Scientist: The target is NAD(P)H-quinone oxidoreductase subunit M from Acaryochloris marina: MLLKSTTRHIHIYTAEVENNELIPSESVLTLDVDPDNELVWSEDALQRVYAKFDELVETYSGEDLTDYNLRRIGSDLEHYVRSLLQKGIVGYNLSSRVRNFSMGLPQVIASESK

The starting antibody Fv, numbered sequentially along each chain (H: heavy, L: light, target unprefixed), is: VH: QVQLQESGPGLVKPSETLSLTCTVSGFGKDILGVHWVRQAPGKGLEWLGVIFYTGSTYYNTPFTSRLTISVDTSKNQFSLKLSSVTAADTAVYYCAREDNGYLEHWGQGTLVTVSS VL: EIVLTQSPDFQSVTPKEKVTITCRASQSLIHYFHWYQQKPDQSPKLLIKHADDLASGIPSRFSGSGSGTDFTLTINSLEAEDAATYYCQQDKNPTTTFGQGTKLEIK

Predicted complex (target, then binder):
């Protein structure tokens, strides 16, 4: 049986001007779509969720990634995965128990400055 | 297993500052923010504000001049301060954790009475 | 500001019957909408998230519907333990709001 990762990382590179110097930084948005390992994922289903996540991040990357935008990404993605469950594209793990869906929140890794 | 618990004085004098602390156990990376909600006796829920784990805050409009919400991430403690209180601020005060917009985990609430 | 108006404010209902509670929003909410139950002397409890997604541990007699400005909470076969006040909530804005509440009592 092939185990599939439910985690995806997106690197966000920004730069700020401080004292007339460009200070580069890196933030990482991390998604874990099934942190409790409660769902059954095909490769197609995982790729659909990852594509939706990338789409949502790109939609909001034209603006600052505010806490409100992070809420929107998480809320819309949770709703999207729910729709895949309703269509039978993602299943519950029937071998152990009936589960709620849960989705990990984005993680921002501390920016490095020069 | 997220748990929230409110603490602070149960009695506050008019014109003084109401100060509460919410201690969150099980605080993890999947917590987006902590909300404060109050309920006057026999009344409905009134949202006060939210602080996100980034430190950003948003307040309900009637409270913007009197309310401060803050976080001490080293202690997993969230604080609420409401200045210039009156009897109308008598209520049960709740803290609650947000998960993607909804409030799944609530503290048990603490009654604060504003009285001379 | 987004105003949520619940209907009715109060309803006395017979056990085993179907109960519906509505919440009307001043703006379209899509799925940024949730329902809570609060029993006397208890904290609110999440019932339904994102309009129609039943929260963990909530009995299947509860259901939600709506996706625009009109949302409905349904209890298909009312139990005595369902006597409580029910609140709707929106999170479309960074500032959230609750409806005024609907109190259910059992006849």
């Amino acid at each position: 049986m092939l185990l599939k990762s439910t985690t995806r990382h997106i690197h966000i590179y920004t730069a700020e001007v401080e004292n007339n110097e460009l200070i580069p930084s890196e933030s990482v948005l991390t998604l874990d779509v099934d942190p409790d390992n409660e769902l059954v994922w095909s490769e197609d289903a995982l790729q659909r969720v990852y594509a939706k996540f990338d789409e949502l991040v790109e939609t909001y990357s034209g603006e600052d990634l505010t806490d409100y935008n992070l809420r929107r990404i998480g809320s819309d993605l949770e709703h999207y995965v729910r729709s895949l469950l309703q269509k039978g594209i993602v299943g519950y793990n029937l071998s152990s128990r009936v589960r709620n869906f849960s989705m990990g929140l984005p993680q921002v890794i501390a920016s490095e400055s020069k | 297993q997220v748990q929230l618990q409110e603490s602070g004085p149960g009695l506050v004098k008019p014109s003084e500052t109401l100060s509460l602390t919410c201690t969150v156990s099980g605080f993890g990376k999947d917590i987006l923010g902590v909300h404060w909600v109050r309920q006057a006796p026999g009344k409905g829920l009134e949202w006060l504000g939210v602080i996100f784990y980034t430190g950003s805050t948003y307040y309900n409009t009637p409270f913007t001049s009197r309310l401060t919400i803050s976080v001490d991430t080293s202690k997993n403690q969230f604080s609420l301060k409401l200045s210039s209180v009156t009897a109308a601020d008598t209520a049960v005060y709740y803290c609650a954790r947000e998960d993607n917009g909804y409030l799944e985990h609530w503290g048990q609430g603490t009654l604060v009475t504003v009285s001379s | 500001e987004i105003v949520l108006t619940q209907s009715p404010d109060f309803q006395s209902v017979t056990p085993k019957e179907k109960v519906t509670i509505t919440c009307r929003a001043s703006q379209s909410l899509i799925h940024y909408f949730h329902w809570y139950q609060q029993k006397p002397d208890q904290s609110p409890k999440l019932l339904i998230k994102h309009a129609d997604d039943l929260a963990s541990g909530i009995p299947s007699r509860f259901s939600g519907s709506g996706s625009g400005t009109d949302f409905t909470l349904t209890i298909n076969s009312l139990e005595a333990e369902d006597a409580a006040t029910y609140y709707c909530q929106q999170d479309k804005n960074p500032t959230t709001t609750f409806g005024q509440g609907t109190k259910l009592e059992i006849k």

Colleague: All the structures and binding outcomes here are computed, not measured.

Scientist: Following H:Thr54Arg/H:Glu98Asp, how does binding compare with the start?

Colleague: H:Thr54 hydrogen-bonds to Asp67, and H:Glu98 forms a salt bridge with Arg71. The mutant is predicted to bind slightly better and becomes the working design. H:Asp98 keeps its bridge while H:Arg54 adds one to Asp67. Matching that charge may help, though neither swap is tested alone.

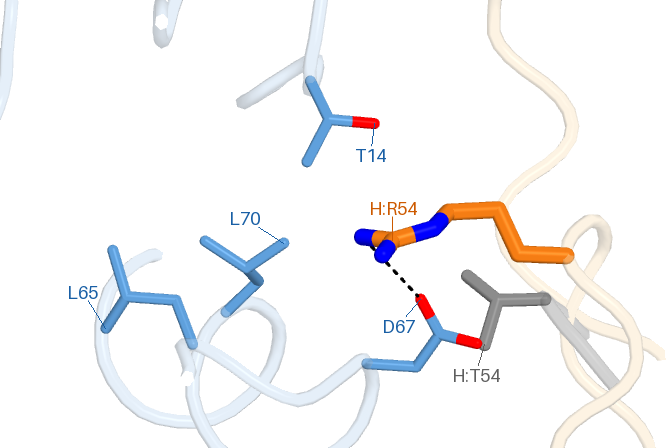
H:Thr54Arg, with the old side chain gray, the new one orange, and target residues including Asp67 blue. Each close-up shows one of several predicted models, with close polar atoms joined by dashes; the text goes by what most predictions agree on, which may be fewer bonds.

Scientist: Describe how H:Arg54Val/L:His50Tyr binds compared with the working design.

Colleague: H:Arg54 pairs with Asp67, while L:His50 hydrogen-bonds to Ser75 and touches Glu78. Modelled binding is probably weaker. The tyrosine adds a hydrogen bond to Glu78, but that may not repay the salt bridge lost with valine.

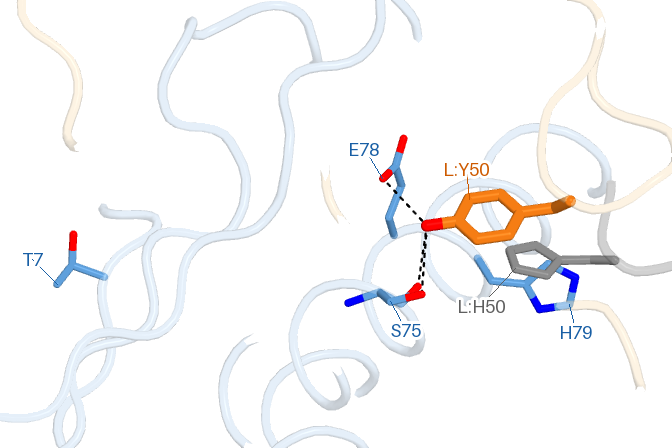
L:His50Tyr beside Ser75, Glu78 and His79.

Scientist: Is H:Arg54Ser/L:Asp53Phe a good or bad idea?

Colleague: The old residues form salt bridges with Asp67 and Arg82, respectively. Probably bad, as predicted binding seems to drop. Serine hydrogen-bonds to Asp67 and phenylalanine rests against Arg82, but losing both charge pairs may be costly.

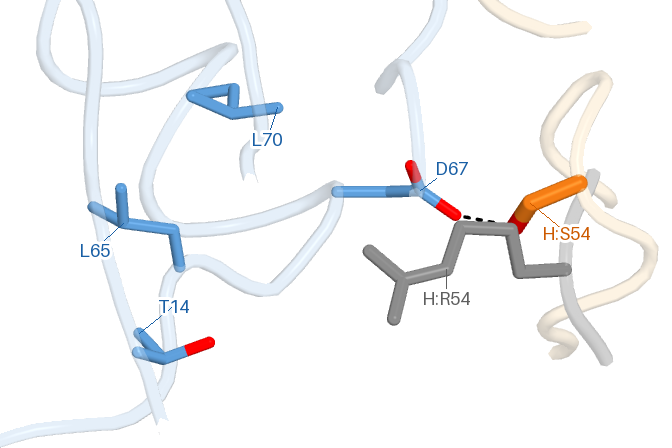
H:Arg54Ser beside Leu65, Asp67 and Leu70.

Scientist: How does H:Phe52Tyr/H:Glu104Arg compare?

Colleague: H:Phe52 lies against Asp67 and Arg71, and H:Glu104 has no lasting contact. Predicted binding is comparable, so neither swap is kept. H:Arg104 pairs with Asp32 and the tyrosine touches Asp67 and Tyr68, but H:Ser56 releases Asp67, perhaps cancelling any gain.

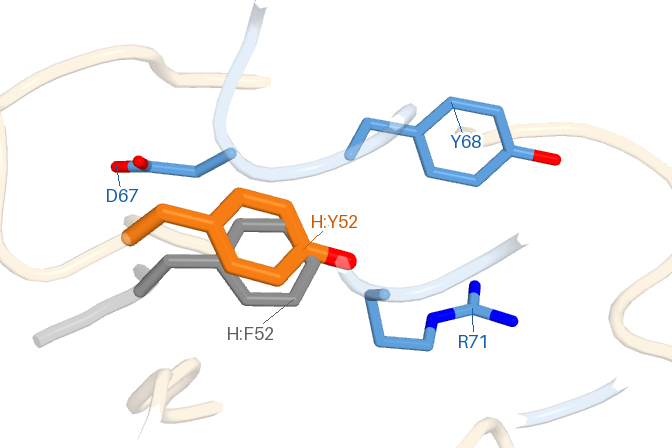
H:Phe52Tyr beside Asp67, Tyr68 and Arg71.

Scientist: Describe the binding of H:Arg54Lys/L:His31Asn.

Colleague: H:Arg54 bridges to Asp67, while L:His31 hydrogen-bonds to Asp76 and touches His79. The mutant is expected to bind far more weakly. It has no reliable modelled placement, so contacts cannot explain why.

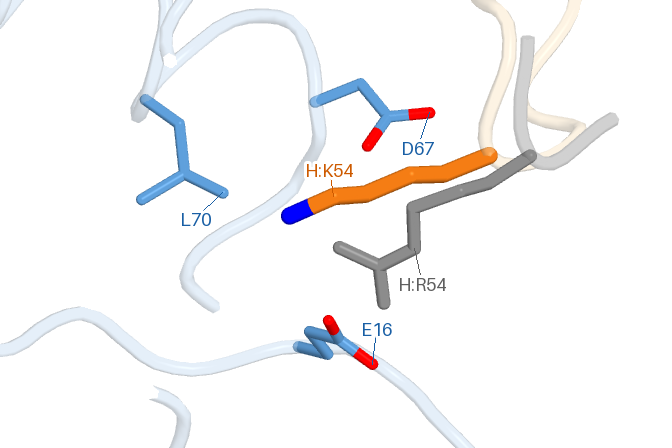
H:Arg54Lys near Glu16, Asp67 and Leu70, with the old binder overlaid on the new pose.

Scientist: H:Ser56His/L:Ala55Thr: good idea or bad?

Colleague: H:Ser56 hydrogen-bonds to Asp67 and nestles against it, while L:Ala55 has no stable partner. Bad, since computed binding drops. Histidine keeps the bond without the packing, and threonine gains no contact. Position 56 may suit a small residue.

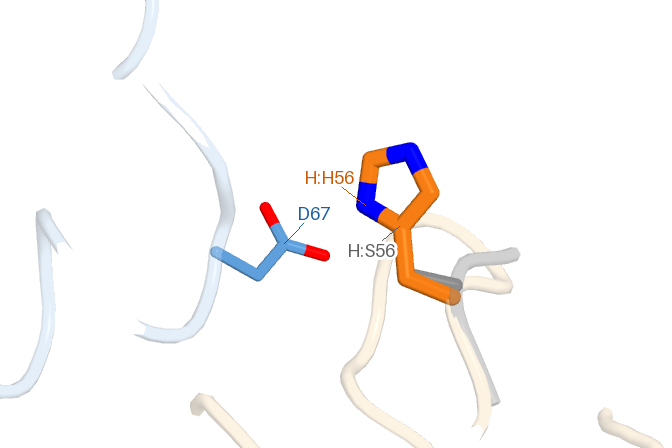
H:Ser56His beside Asp67.

Scientist: After L:Asp53Phe/L:Pro94Glu, how does binding compare?

Colleague: L:Asp53 pairs with Arg82, and L:Pro94 leans on Tyr68. Predicted binding is similar, so the working design stands. Glutamate still touches Tyr68, and phenylalanine covers Arg82, Phe101 and Met103, plausibly making up for the lost salt bridge.

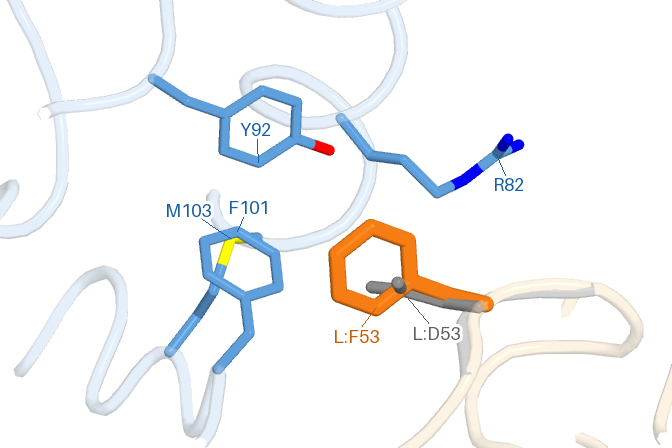
L:Asp53Phe near Arg82, Phe101 and Met103, with the old binder overlaid on the new pose.

Scientist: Describe how L:Asp52Trp/L:Asp91Glu binds.

Colleague: L:Asp52 holds Arg82 by a salt bridge and a backbone hydrogen bond, while L:Asp91 only grazes Tyr68, Arg71 and Arg72. Modelled binding is weaker, although glutamate bridges to Arg71 and Arg72 and tryptophan lies against His79 and Arg82. Losing the polar hold on Arg82 may outweigh those gains.

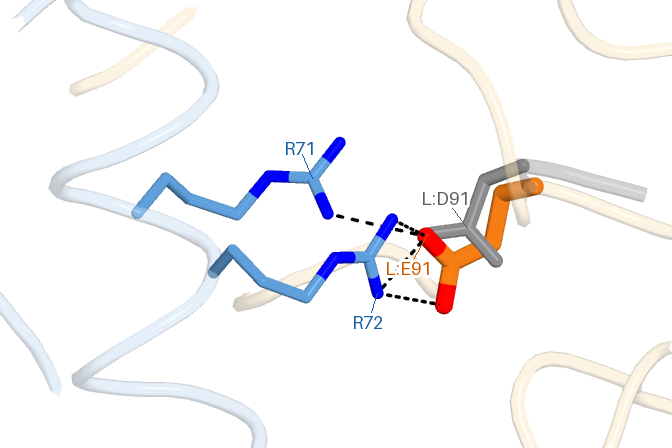
L:Asp91Glu beside Arg71 and Arg72.

Scientist: Is H:His35Trp/L:His31Ser good or bad for binding?

Colleague: H:His35 has no persistent contact, whereas L:His31 engages Asp76 and His79. Bad, as predicted affinity falls. Tryptophan just brushes Arg71, and serine skims His79 without bonding to Asp76, perhaps because it is too short.

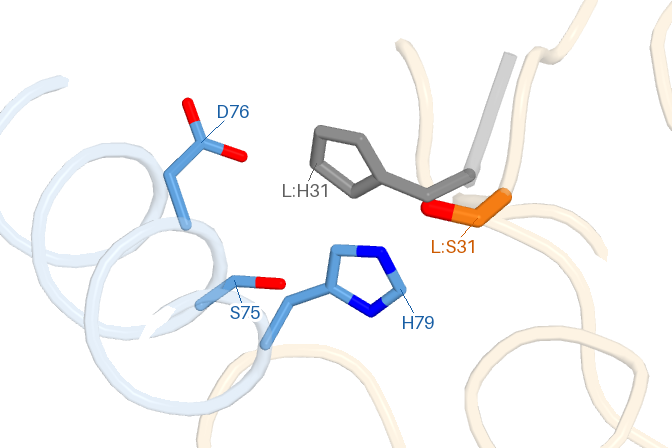
L:His31Ser beside Ser75, Asp76 and His79.

Scientist: How does the binder compare following L:His50Gln/L:Asp91Tyr?

Colleague: L:His50 contacts Ser75 and Glu78, and L:Asp91 sits loosely by Tyr68, Arg71 and Arg72. Computed binding is comparable, and the swaps are dropped. Glutamine bonds to the Ser75 backbone and tyrosine meets Tyr68 and Arg71, suggesting an even trade of contacts.

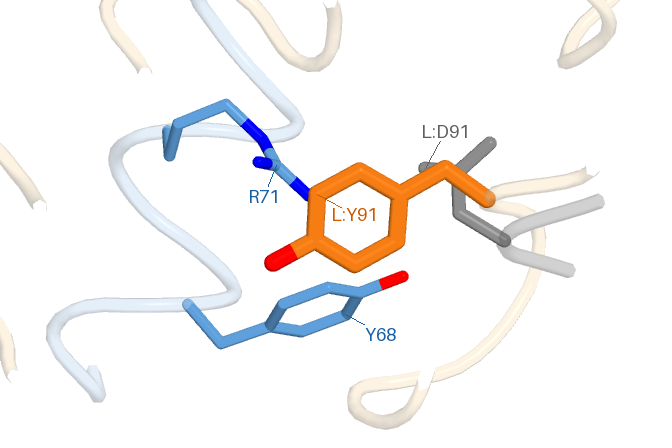
L:Asp91Tyr beside Tyr68 and Arg71.

Scientist: Describe how H:Asn100Thr/L:Asp53Thr fares.

Colleague: H:Asn100 touches Gly74 and Ser75 and hydrogen-bonds to Glu78, while L:Asp53 pairs with Arg82. Weaker binding is predicted. H:Thr100 preserves those contacts, but L:Thr53 merely touches Arg82, and L:Asp52 loses its bonds there too. Threonine at 53 may offer too little surface to replace the charge.

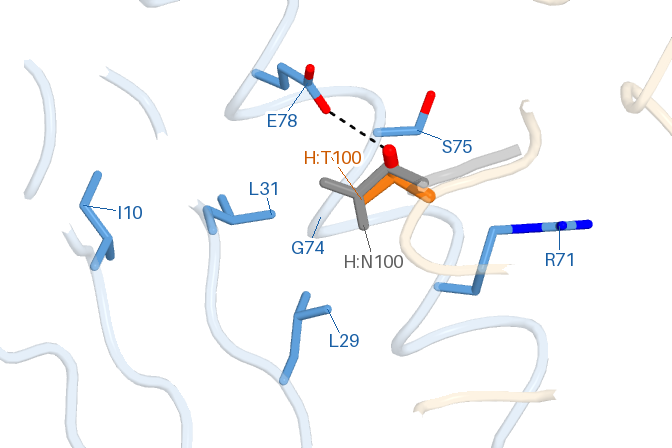
H:Asn100Thr beside Gly74, Ser75 and Glu78.

Scientist: H:Ser56His/L:Pro94Ile: good or bad?

Colleague: The serine hydrogen-bonds to Asp67, and the proline rests on Tyr68. Bad, with modelled binding down. Both replacements keep those contacts, but H:Phe52, H:Arg54 and H:Tyr58 each lose packing. Histidine may be unsettling that loop, though it is never tested alone.

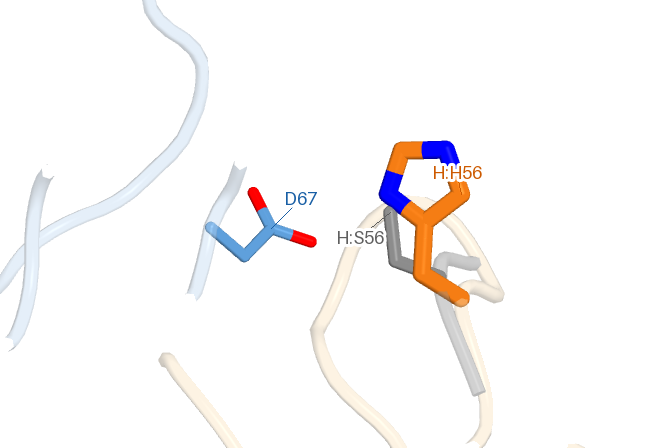
H:Ser56His next to Asp67.

Scientist: How does binding compare after H:Phe52Tyr/H:Arg54Ser?

Colleague: H:Phe52 touches Asp67 and Arg71, and H:Arg54 bridges to Asp67. Predicted binding is about equal, leaving the working design unchanged. Tyrosine hydrogen-bonds to Arg71 and serine to Asp67, possibly offsetting the salt bridges lost at both.

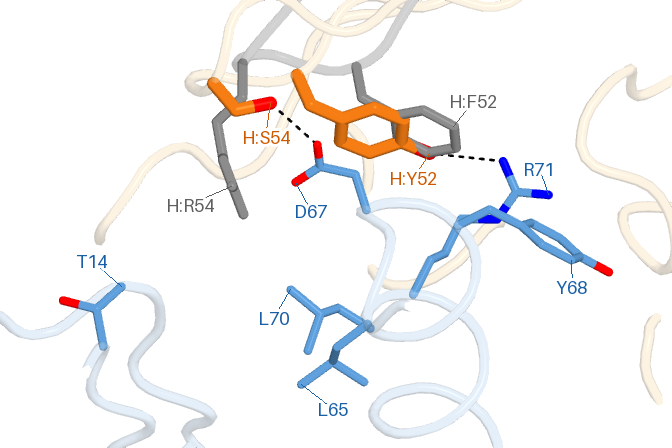
H:Phe52Tyr/H:Arg54Ser beside Asp67, Tyr68 and Arg71.

Scientist: Describe how H:Phe52Tyr/L:Asp53Trp/L:Thr96Asp binds.

Colleague: H:Phe52 meets Asp67 and Arg71, L:Asp53 pairs with Arg82, and L:Thr96 lacks a regular partner. The mutant is predicted to bind more tightly and becomes the working design. Arg71 gains a hydrogen bond from H:Tyr52 and a salt bridge from L:Asp96, while L:Trp53 spreads over Glu78, Arg82 and Leu85. Both charge pairing and broader packing may contribute.

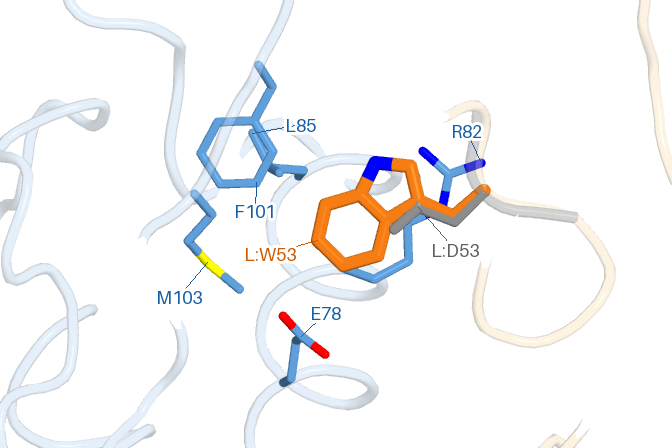
L:Asp53Trp near Glu78, Arg82 and Leu85, with the old binder overlaid on the new pose.

Scientist: Is H:Arg54Gln/H:Tyr102Trp/L:Asn93Glu a good or bad idea?

Colleague: H:Arg54 holds Asp67 and the Leu65 backbone, H:Tyr102 hydrogen-bonds to Glu78, and the L:Asn93 backbone bonds to Arg71. Bad, as expected binding drops sharply. Glutamine still touches Asp67 and tryptophan Glu78, while glutamate hardly reaches Tyr68 and Arg72. All three positions lose their polar bonds, a likely cause.

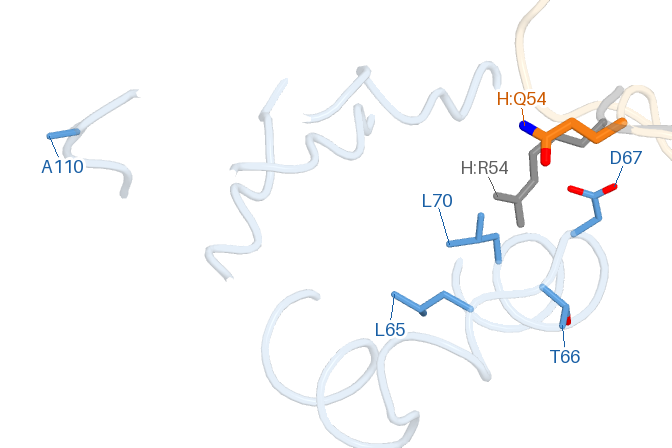
H:Arg54Gln beside Leu65, Thr66 and Asp67.

Scientist: Following L:Lys92Asn/L:Asn93Ser, how does binding compare?

Colleague: Both old residues bond through their backbones, L:Lys92 to Tyr68 and Arg72, and L:Asn93 to Arg71. Predicted binding is better, and both swaps are kept. L:Asn92 retains those bonds and adds a side-chain hydrogen bond to Arg72, while the L:Ser93 backbone bonds to Tyr68. Removing a positive charge near Arg72 may also help.

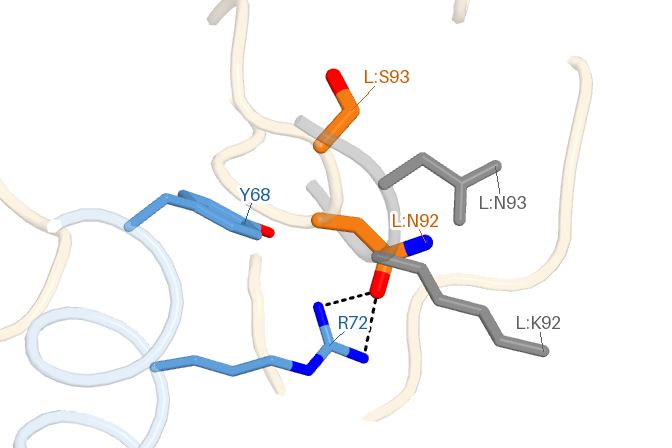
L:Lys92Asn/L:Asn93Ser beside Tyr68 and Arg72.

Scientist: Which design is best overall?

Colleague: The one carrying H:Phe52Tyr/H:Thr54Arg/H:Glu98Asp/L:Asp53Trp/L:Lys92Asn/L:Asn93Ser/L:Thr96Asp. It is predicted to bind far better than the start, with moderate confidence in its interface. Its sequence is: VH: QVQLQESGPGLVKPSETLSLTCTVSGFGKDILGVHWVRQAPGKGLEWLGVIYYRGSTYYNTPFTSRLTISVDTSKNQFSLKLSSVTAADTAVYYCARDDNGYLEHWGQGTLVTVSS VL: EIVLTQSPDFQSVTPKEKVTITCRASQSLIHYFHWYQQKPDQSPKLLIKHADWLASGIPSRFSGSGSGTDFTLTINSLEAEDAATYYCQQDNSPTDTFGQGTKLEIK

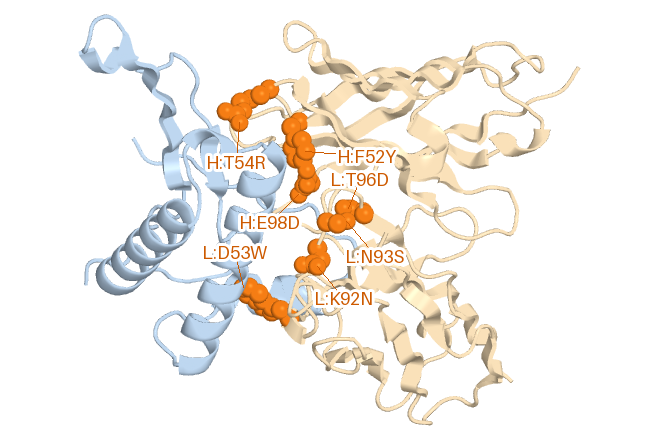
The final complex, with the target pale blue, the binder pale orange, and side chains that differ from the start as orange spheres.

Scientist: What does this target want from a binder?

Colleague: The predictions favor complementing the charged helical face from Asp67 to Leu85. That means arginine at H:54 for Asp67, acids at H:98 and L:96 for Arg71, and another at L:52 for Arg82. They also favor aromatics at H:52 and L:53 for packing, and neutral polar residues at L:92 and L:93. Hydrogen bonds complete the interface, from L:His31 and L:Tyr32 to Asp76, and from H:Asn100 and H:Tyr102 to Glu78.

They lean against histidine at H:56, shrinking L:His31, tryptophan at L:52, and giving up a salt bridge without compensating contacts. Since every mutant combines swaps, each preference for a single position remains an inference.